The target is dihydrofolate reductase from Alphaproteobacteria, the enzyme that reduces dihydrofolate to tetrahydrofolate. The site is made mostly of loops, with a little helix at one edge, and the binder is an antibody Fv.

Target sequence: MKKIKHNKFPIVTVAAISDDFIIGDGNKLLWHLPNDLKRLKNITLGNPIIMGRKTYDSIGKPLPGRANIILTNKNSNKDDLKTDKFFVKDFEKAILKANKWIDKNFDKVQKQSKQIFIFGGGEIYKLALDYCIKIELTVVNVKCLNGVYFPTINQQDWGKKLIQKVEGNEKYPSHSFWTYLRKK

Starting design: VH: EVQLVQSGAEVKKPGSSVKVSCKASGGSFRNSFISWVRQAPGQGLEWMGVIVPGNGNTNYAQKFQGRVTITADESTSTAYMELSSLRSEDTAVYYCARLSPTVASPDVLMYWGQGTLVTVSS VL: NFMLTQPHSVSESPGKTVTISCTRSSGSIGERDVQWYQQRPGSAPTTVIYDNSNRPSGVPDRFSGSIDSSSNSASLTISGLKTEDEADYYCQSRDESTYILVFGGGTKLTVL

In silico complex, binder last:
């Protein structure tokens, strides 16, 4: 597992994938699953989230109650302290910004969960996975074949636990929630 | 129960095309992977390509790119593999294969058709 | 792109144990799970091991699969060999970044 100098908090990936490992990054043509979006918002509440520009654009606005840290190379972006929206150019800076936000907001939000969440998309997942101790993964029972693949989860480095299976209906596919923990 | 039943043996001349069918039953046809694998006489297994019937998405092995076309018909639950510009070295048994509905991994070819012998001779 | 290399043939006596190797040429054998297929003469292949070590229903527990990271290989082990085990055996894995399936060259098992 790689480490970031001066990082004090666990790094946790949250993602939804098809059962052929295609990342769901807000493309409604792949699937639509509102209860997973609600779950992901609840999991990350009170903690910083790190995401790429395309994922932020897909969400449309900053998620309330947490730092929204957007990784982008564009120079035209401006931080907004009213909505805790921050733009950074590299992953190390994103992690350092997340650390500072947690330290500043320590007593204002949930004390029992001090974590840094990786919210995607594909390039951000690939960049961050080697630093993560945990993956909160939704597996959606659809087969996409083409799209952006989630990074390989090496079975020798990761244990997995099924948290819940959810039955589908005519509107929404069946899916399951998994927690992956790094063995080391 | 998942079953795959293929069309019968064919004899073809060089330069022609062949289209092999694979009728699937059991499980969801549209939400599955149907792969095609061939085996020349005395040779090993060779993956040709795959389709997802529900959206028509395909991938092909580089060796067959440009000569193979894999299609699916949801109304008949049938996949097709068409190989064009046939040569004598295309003489082989052609299999369709499908993953299990109960095994989530897309890597596994759990169910196999009976095979279709295609002979290419002048 | 990678290759999976198997021995061309192996033989052993009934009641004994045989191990068939499957060595990956580049990248880690642990990146994607390995499957094993049995093919008897004149028949379609059948799955005997999936996801490195799992047996489908109906496959005897004398069939086992394993991964060895140090040699970058997978192994199929058949204990208590029976004459009915005489067949060709193929390992298979997938490319990490694209949906492309790769088969090993196959191993002919002879039970003497």
């Amino acid at each position: 597992m790689k480490k970031i100098k001066h990082n004090k908090f666990p790094i946790v990936t949250v993602a939804a994938i098809s059962d052929d490992f295609i990342i769901g990054d807000g493309n409604k043509l792949l699937w639509h699953l509102p209860n997973d979006l609600k779950r992901l918002k609840n999991i990350t509440l009170g903690n910083p989230i790190i995401m790429g520009r395309k994922t932020y654009d897909s969400i449309g606005k900053p998620l309330p109650g947490r730092a929204n840290i957007i990784l982008t190379n564009k120079n035209s972006n401006k931080d907004d302290l009213k909505t805790d929206k921050f733009f950074v150019k590299d992953f190390e800076k994103a992690i350092l910004k997340a650390n500072k936000w947690i330290d500043k907001n320590f007593d204002k939000v949930q004390k029992q969960s001090k974590q840094i969440f990786i919210f995607g998309g594909g390039e951000i997942y690939k960049l961050a996975l080697d630093y993560c101790i945990k993956i909160e993964l939704t597996v959606v029972n659809v087969k996409c074949l083409n799209g952006v693949y989630f990074p390989t989860i090496n079975q020798q480095d990761w244990g997995k636990k099924l948290i819940q299976k959810v039955e589908g209906n005519e509107k929404y596919p069946s899916h399951s929630f998994w927690t992956y923990l790094r063995k080391k | 129960e998942v079953q795959l039943v293929q069309s019968g043996a064919e004899v073809k001349k060089p330069g022609s095309s062949v289209k092999v069918s694979c009728k699937a039953s059991g499980g969801s046809f549209r939400n599955s992977f149907i792969s095609w694998v061939r085996q020349a006489p005395g040779q090993g297994l060779e993956w040709m390509g795959v389709i997802v019937p529900g959206n028509g998405n395909t991938n092909y092995a580089q060796k067959f790119q440009g000569r193979v076309t894999i299609t699916a018909d949801e109304s008949t639950s049938t996949a097709y593999m068409e190989l064009s510009s046939l040569r004598s070295e295309d003489t082989a048994v052609y299999y369709c294969a499908r993953l299990s509905p109960t095994v989530a991994s897309p890597d596994v070819l759990m169910y196999w058709g009976q095979g279709t012998l295609v002979t290419v001779s002048s | 792109n990678f290759m999976l290399t198997q021995p061309h043939s192996v033989s052993e006596s009934p009641g004994k144990t045989v191990t068939i190797s499957c060595t990956r040429s580049s990248g880690s054998i642990g990146e994607r799970d390995v499957q094993w297929y049995q093919q008897r003469p004149g028949s379609a292949p059948t799955t005997v091991i999936y996801d490195n070590s799992n047996r489908p229903s109906g496959v005897p527990d004398r069939f086992s699969g394993s991964i060895d990271s140090s040699s970058n290989s997978a192994s199929l082990t058949i204990s208590g060999l029976k004459t009915e085990d005489e067949a060709d055996y193929y390992c298979q894995s997938r490319d990490e970044s694209t949906y492309i399936l790769v088969f090993g060259g196959g191993t002919k098992l002879t039970v003497l």

The site comprises target residues D19 to F21, N141 to N146, Y149 and T152 to Q156. Binder residues are marked VH or VL and numbered sequentially along each chain; unmarked residues belong to the target. Every structure and outcome here reflects how a prediction model sees the interface, and none comes from an experiment. Each trial is compared with the parent sequence, the best design up to that point.

## Trial 1: VH V52R

With VH V52R in CDR-H2, predicted binding is weaker. The parent's valine rests against target K143 and L145, while the arginine variant has no reliable pose. A long, positive side chain is plausibly a poor match for a leucine and a positively charged lysine. The valine stays.

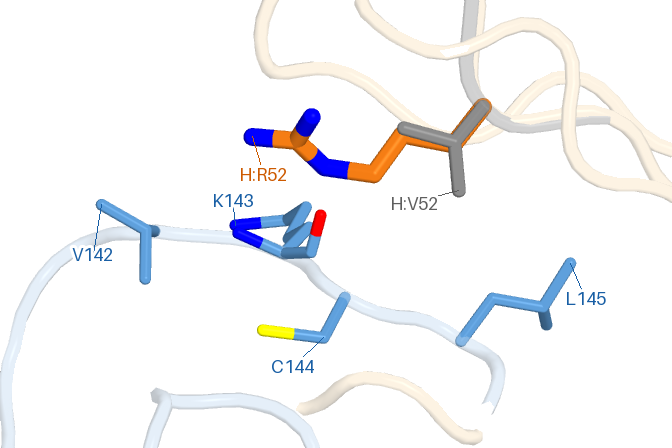
VH V52R laid onto the parent's pose near target V142 to L145, with the old side chain gray, the new one orange and target residues blue. Each close-up shows one of several predicted models, with close polar atoms joined by dashes; some don't hold up in repeat predictions, and the text doesn't count them.

## Trial 2: VL E31S

The CDR-L1 mutation VL E31S is favored by the calculation and joins the parent sequence. Glutamate and serine both only graze target T152, so the contacts do not explain the gain. One possibility is that serine avoids the cost of bringing an unpaired charge to the interface.

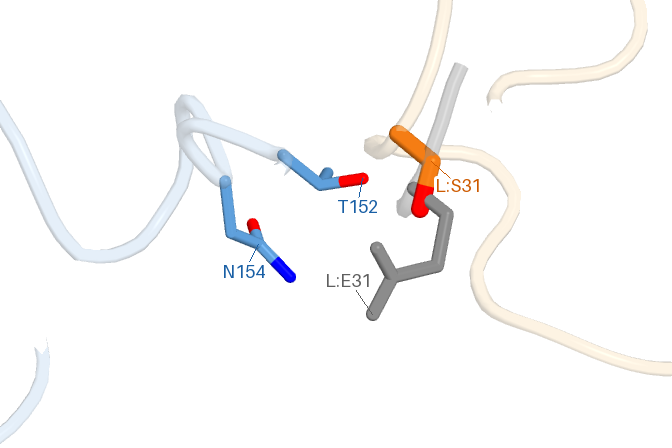
VL E31S beside target T152 and N154.

## Trial 3: VH V52I

The VH V52I variant is expected to be a much weaker binder and is set aside. Valine sits against target K143 and L145, but with isoleucine the complex cannot be placed with confidence. Isoleucine is also hydrophobic and branched, and only one carbon larger, which suggests that size and shape matter here as well as charge.

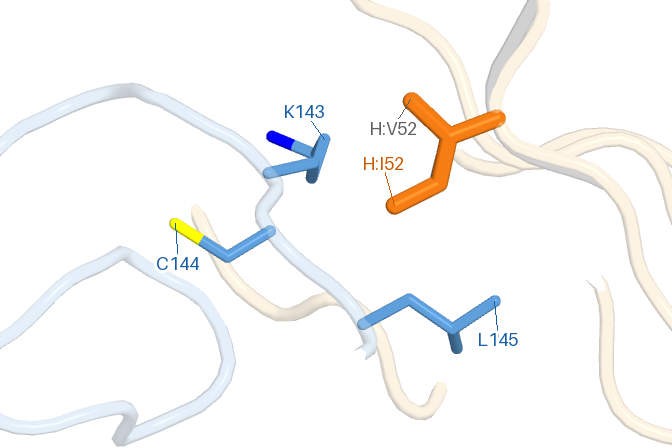
VH V52I overlaid on the parent's pose, with target K143, C144 and L145.

## Trial 4: VL R32F/R94I

For VL R32F/R94I, the predicted effect is strongly negative. In the parent sequence, VL R32 of CDR-L1 lies against target F21, and VL R94 of CDR-L3 brushes F21 and Y149. The variant gives no dependable pose. Hydrophobic side chains might seem natural partners for these aromatics, but arginine's flat, charged end can also interact well with a ring. The loss cannot be assigned to either mutation, and both arginines are retained.

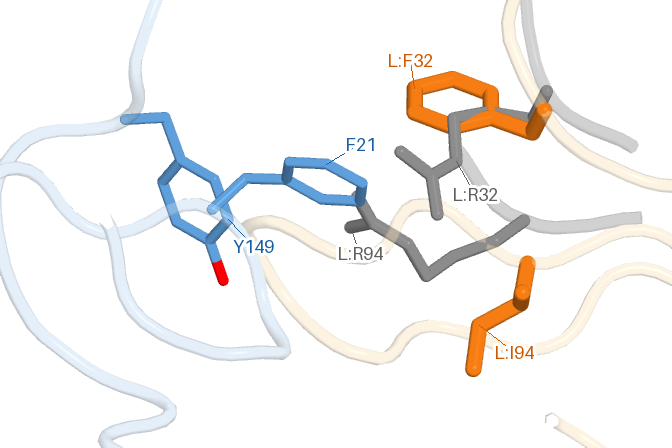
VL R32F/R94I laid onto the parent's pose near target F21 and Y149.

## Trial 5: VL R32K

On its own, VL R32K is far inferior by the score. The parent's arginine contacts target F21, whereas the lysine variant's placement is uncertain. Since lysine keeps the positive charge, charge alone seems insufficient. The reach or planar shape of arginine's guanidinium group may be what suits this spot, and it stays.

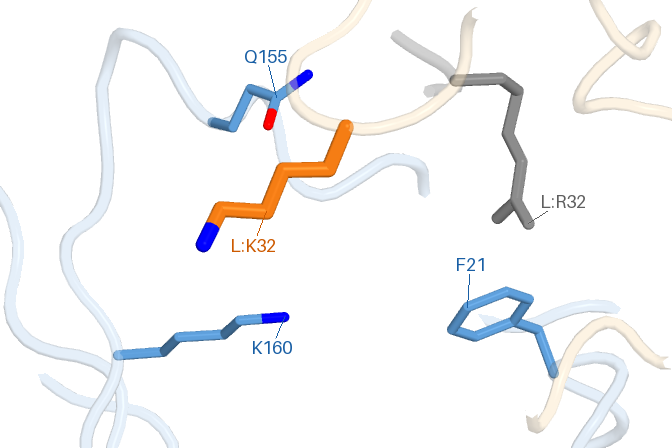
VL R32K overlaid on the parent's pose, with target F21, Q155 and K160.

## Trial 6: VL G30Y/S97E

Predicted binding is much weaker with VL G30Y/S97E, and neither mutation is kept. Beforehand, VL G30 lightly touches target N154 and Q155, and VL S97 just reaches Y149; afterward, no pose is trustworthy. A ring in place of glycine could crowd or reshape CDR-L1, and glutamate could put an unpaired charge near Y149, but the trial does not separate these ideas.

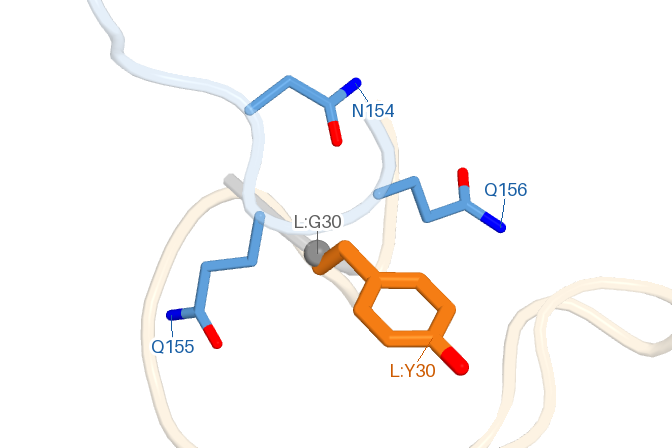
VL G30Y with target N154, Q155 and Q156.

## Trial 7: VH N57E

VH N57E in CDR-H2 is strongly disfavored by the calculation. The asparagine hydrogen-bonds to the backbone of target C144 and lies against L145 and N146. The glutamate variant has no clear pose to compare. Glutamate is longer, charged and unable to donate a side-chain hydrogen bond, so it probably cannot reproduce that fit. The asparagine remains.

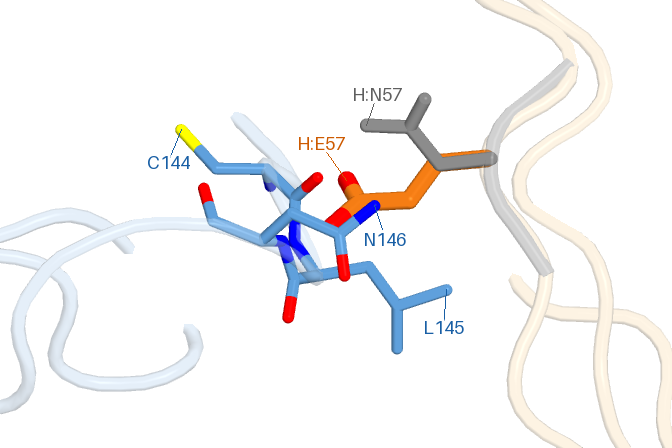
VH N57E laid onto the parent's pose beside target C144, L145 and N146.

## Trial 8: VH F33Y/VL S31Y

The VH F33Y/VL S31Y variant is expected to be a much stronger binder, and it becomes the parent sequence. In CDR-H1, VH Y33 preserves phenylalanine's packing against target D20, K143 and L145 and adds a hydrogen bond to D20, a natural partner for its hydroxyl. VL Y31 lies against T152 and N154, where serine hardly reached T152.

Other contacts adjust too. VH N31 trades its hydrogen bond to the K143 backbone for one to N141, and VH L99 no longer packs against K143. VL G30 gains a backbone-to-backbone hydrogen bond with Q155, and framework residue VL S69 meets Q156. Both tyrosines look useful, but neither can be credited alone.

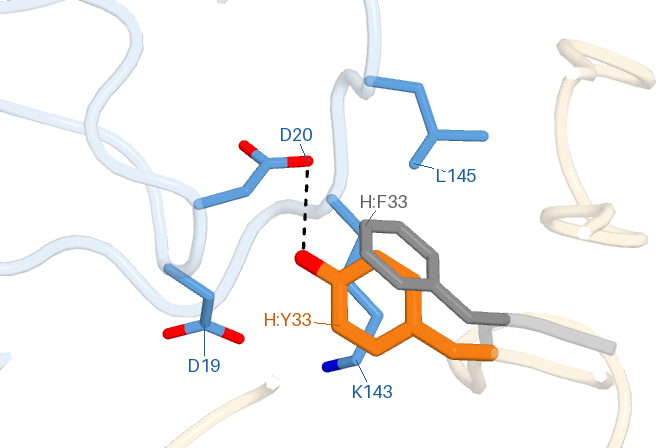
VH F33Y among target D19, D20, K143 and L145.

## Trial 9: VH V52L/VL R32V

Together, VH V52L/VL R32V have a large negative predicted effect and are dropped. VH L52 keeps valine's contacts with target K143 and L145 and adds C144, while VL V32 loses arginine's contact with F21 and only skims T152. The pose shifts, breaking hydrogen bonds from VH N31 to N141, VH N55 to the K143 backbone and VL S28 to N154. Either mutation could be responsible, since single changes at both positions also fare poorly.

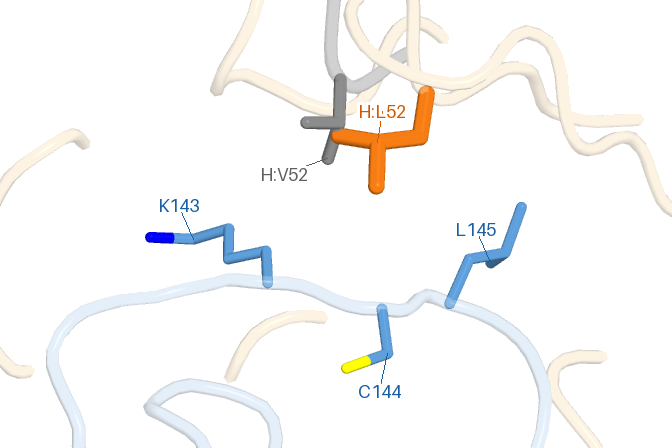
VH V52L next to target K143, C144 and L145.

## Trial 10: VL S28Y

VL S28Y in CDR-L1 is inferior by the score, so serine stays. Serine hydrogen-bonds to target N154; tyrosine instead leans on N154 and Q156 and hydrogen-bonds to Q156. Meanwhile, the backbone bond between VL G30 and Q155 disappears, as does the contact of VL S69 with Q156. The larger side chain appears to gain its contacts at its neighbors' expense.

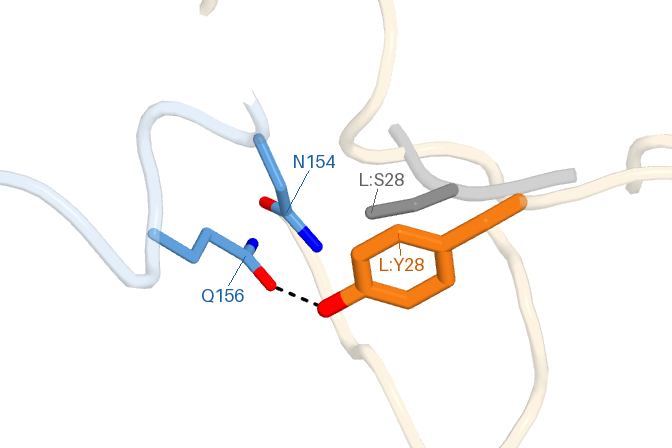
VL S28Y with target N154 and Q156.

## Trial 11: VH Y33K

VH Y33K makes predicted binding far weaker. The tyrosine spans target D20, K143 and L145 and hydrogen-bonds to D20, while the lysine variant cannot be positioned reliably. Lysine could in principle pair with D20, but it lacks the ring's broad surface and may be repelled by K143. The tyrosine is kept.

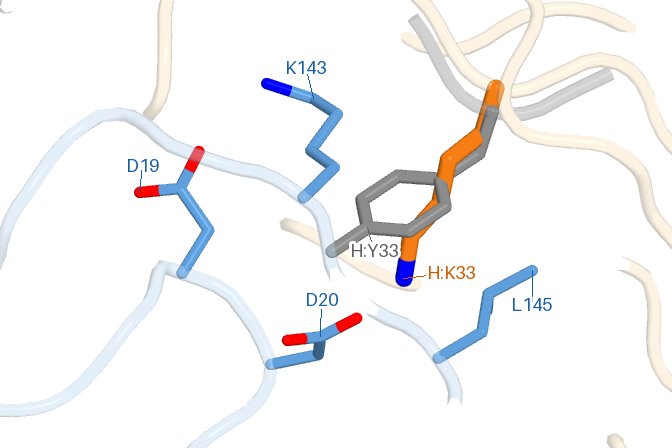
VH Y33K overlaid on the parent's pose, with target D19, D20, K143 and L145.

## Trial 12: VH N59D/VL Y31N

The calculation heavily disfavors VH N59D/VL Y31N, leaving the parent sequence unchanged. VH N59 only grazes target L145 and N146, whereas aspartate presses against L145. VL N31 still contacts T152 and replaces tyrosine's packing against N154 with a hydrogen bond. Elsewhere, the VL Y99 backbone loses its hydrogen bond to Y149. A charge against leucine and the loss of an aromatic surface are both plausible costs, though their shares are unknown.

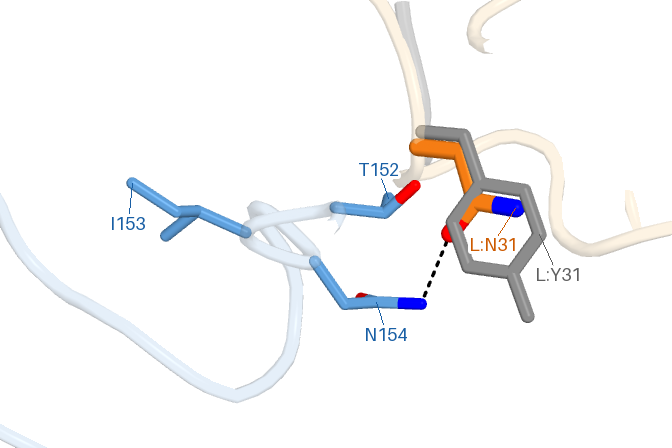
VL Y31N near target T152, I153 and N154.

## Trial 13: VL G30T

The predicted effect of VL G30T is about neutral, and glycine is retained. Like glycine, threonine bonds to target Q155 through its backbone, and it adds a hydrogen bond to N154 and packing against Q156. However, VL S28 loses its bond to N154 and VL S69 its contact with Q156. The same target residues simply change partners, which may explain the even result.

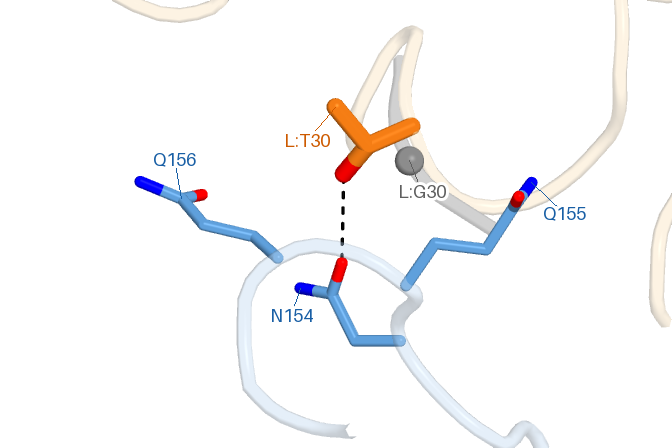
VL G30T beside target N154, Q155 and Q156.

## Trial 14: VH L99D

VH L99D in CDR-H3 is superior by the score and is carried forward. Leucine scarcely reaches target K143, whereas aspartate forms a salt bridge with it. The likely benefit is that a little-used hydrophobic side chain gives way to a charge with a partner in reach.

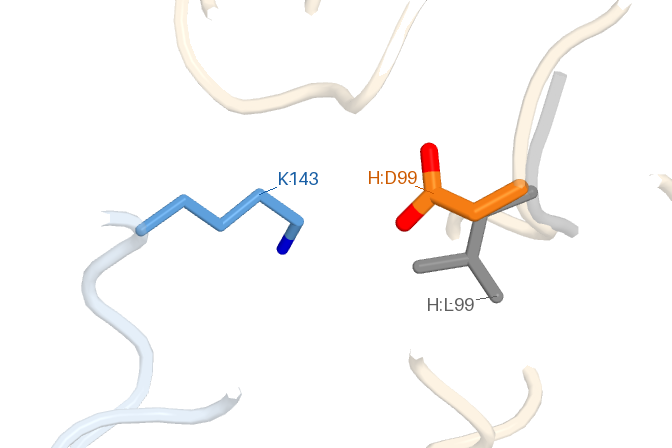
VH L99D with target K143.

## The best design and what the target wants

The best design of the series comes from trial 14. It differs from the start by VH F33Y/L99D and VL E31Y, has a confidently predicted interface and is expected to be a much stronger binder.

Final design: VH: EVQLVQSGAEVKKPGSSVKVSCKASGGSFRNSYISWVRQAPGQGLEWMGVIVPGNGNTNYAQKFQGRVTITADESTSTAYMELSSLRSEDTAVYYCARDSPTVASPDVLMYWGQGTLVTVSS VL: NFMLTQPHSVSESPGKTVTISCTRSSGSIGYRDVQWYQQRPGSAPTTVIYDNSNRPSGVPDRFSGSIDSSSNSASLTISGLKTEDEADYYCQSRDESTYILVFGGGTKLTVL

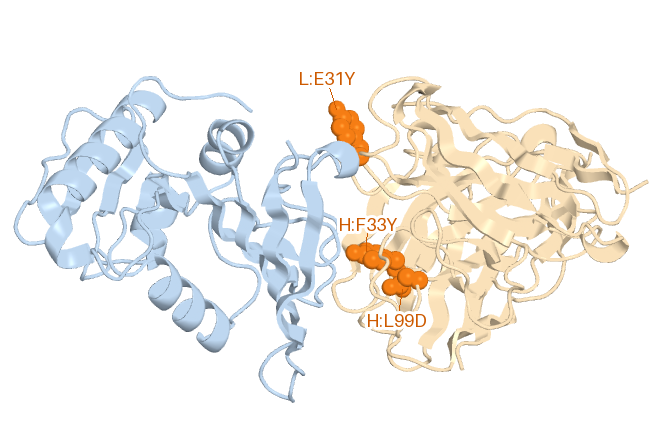
The whole final complex, with the target pale blue, the binder pale orange and side chains that differ from the start as orange spheres.

Around target D20 and N141 to L145, the predictions favor close packing combined with well-placed polar groups. Tyrosine at VH 33 offers both a ring and a hydrogen bond to D20, and aspartate at VH 99 pairs with K143. VH V50, VH V52 and VL Y99 gather around L145, with compact valine preferred at VH 52. The asparagines at VH 31, 55 and 57 hydrogen-bond to the target's backbone, although only VH 57 is tested.

Along target T152 to Q156, the predictions favor a small hydrogen-bonding serine at VL 28, glycine or threonine at VL 30, and tyrosine at VL 31, the last supported only by paired mutations. Arginine is preferred at VL 32, even though its earlier contact with F21 is not among the final design's main contacts.

The calculations argue against enlarging VH 52 or VL 28, putting lysine at VH 33 or VL 32, and putting glutamate at VH 57. Even conservative substitutions can carry a large predicted cost here, and each new contact has to be weighed against those it displaces.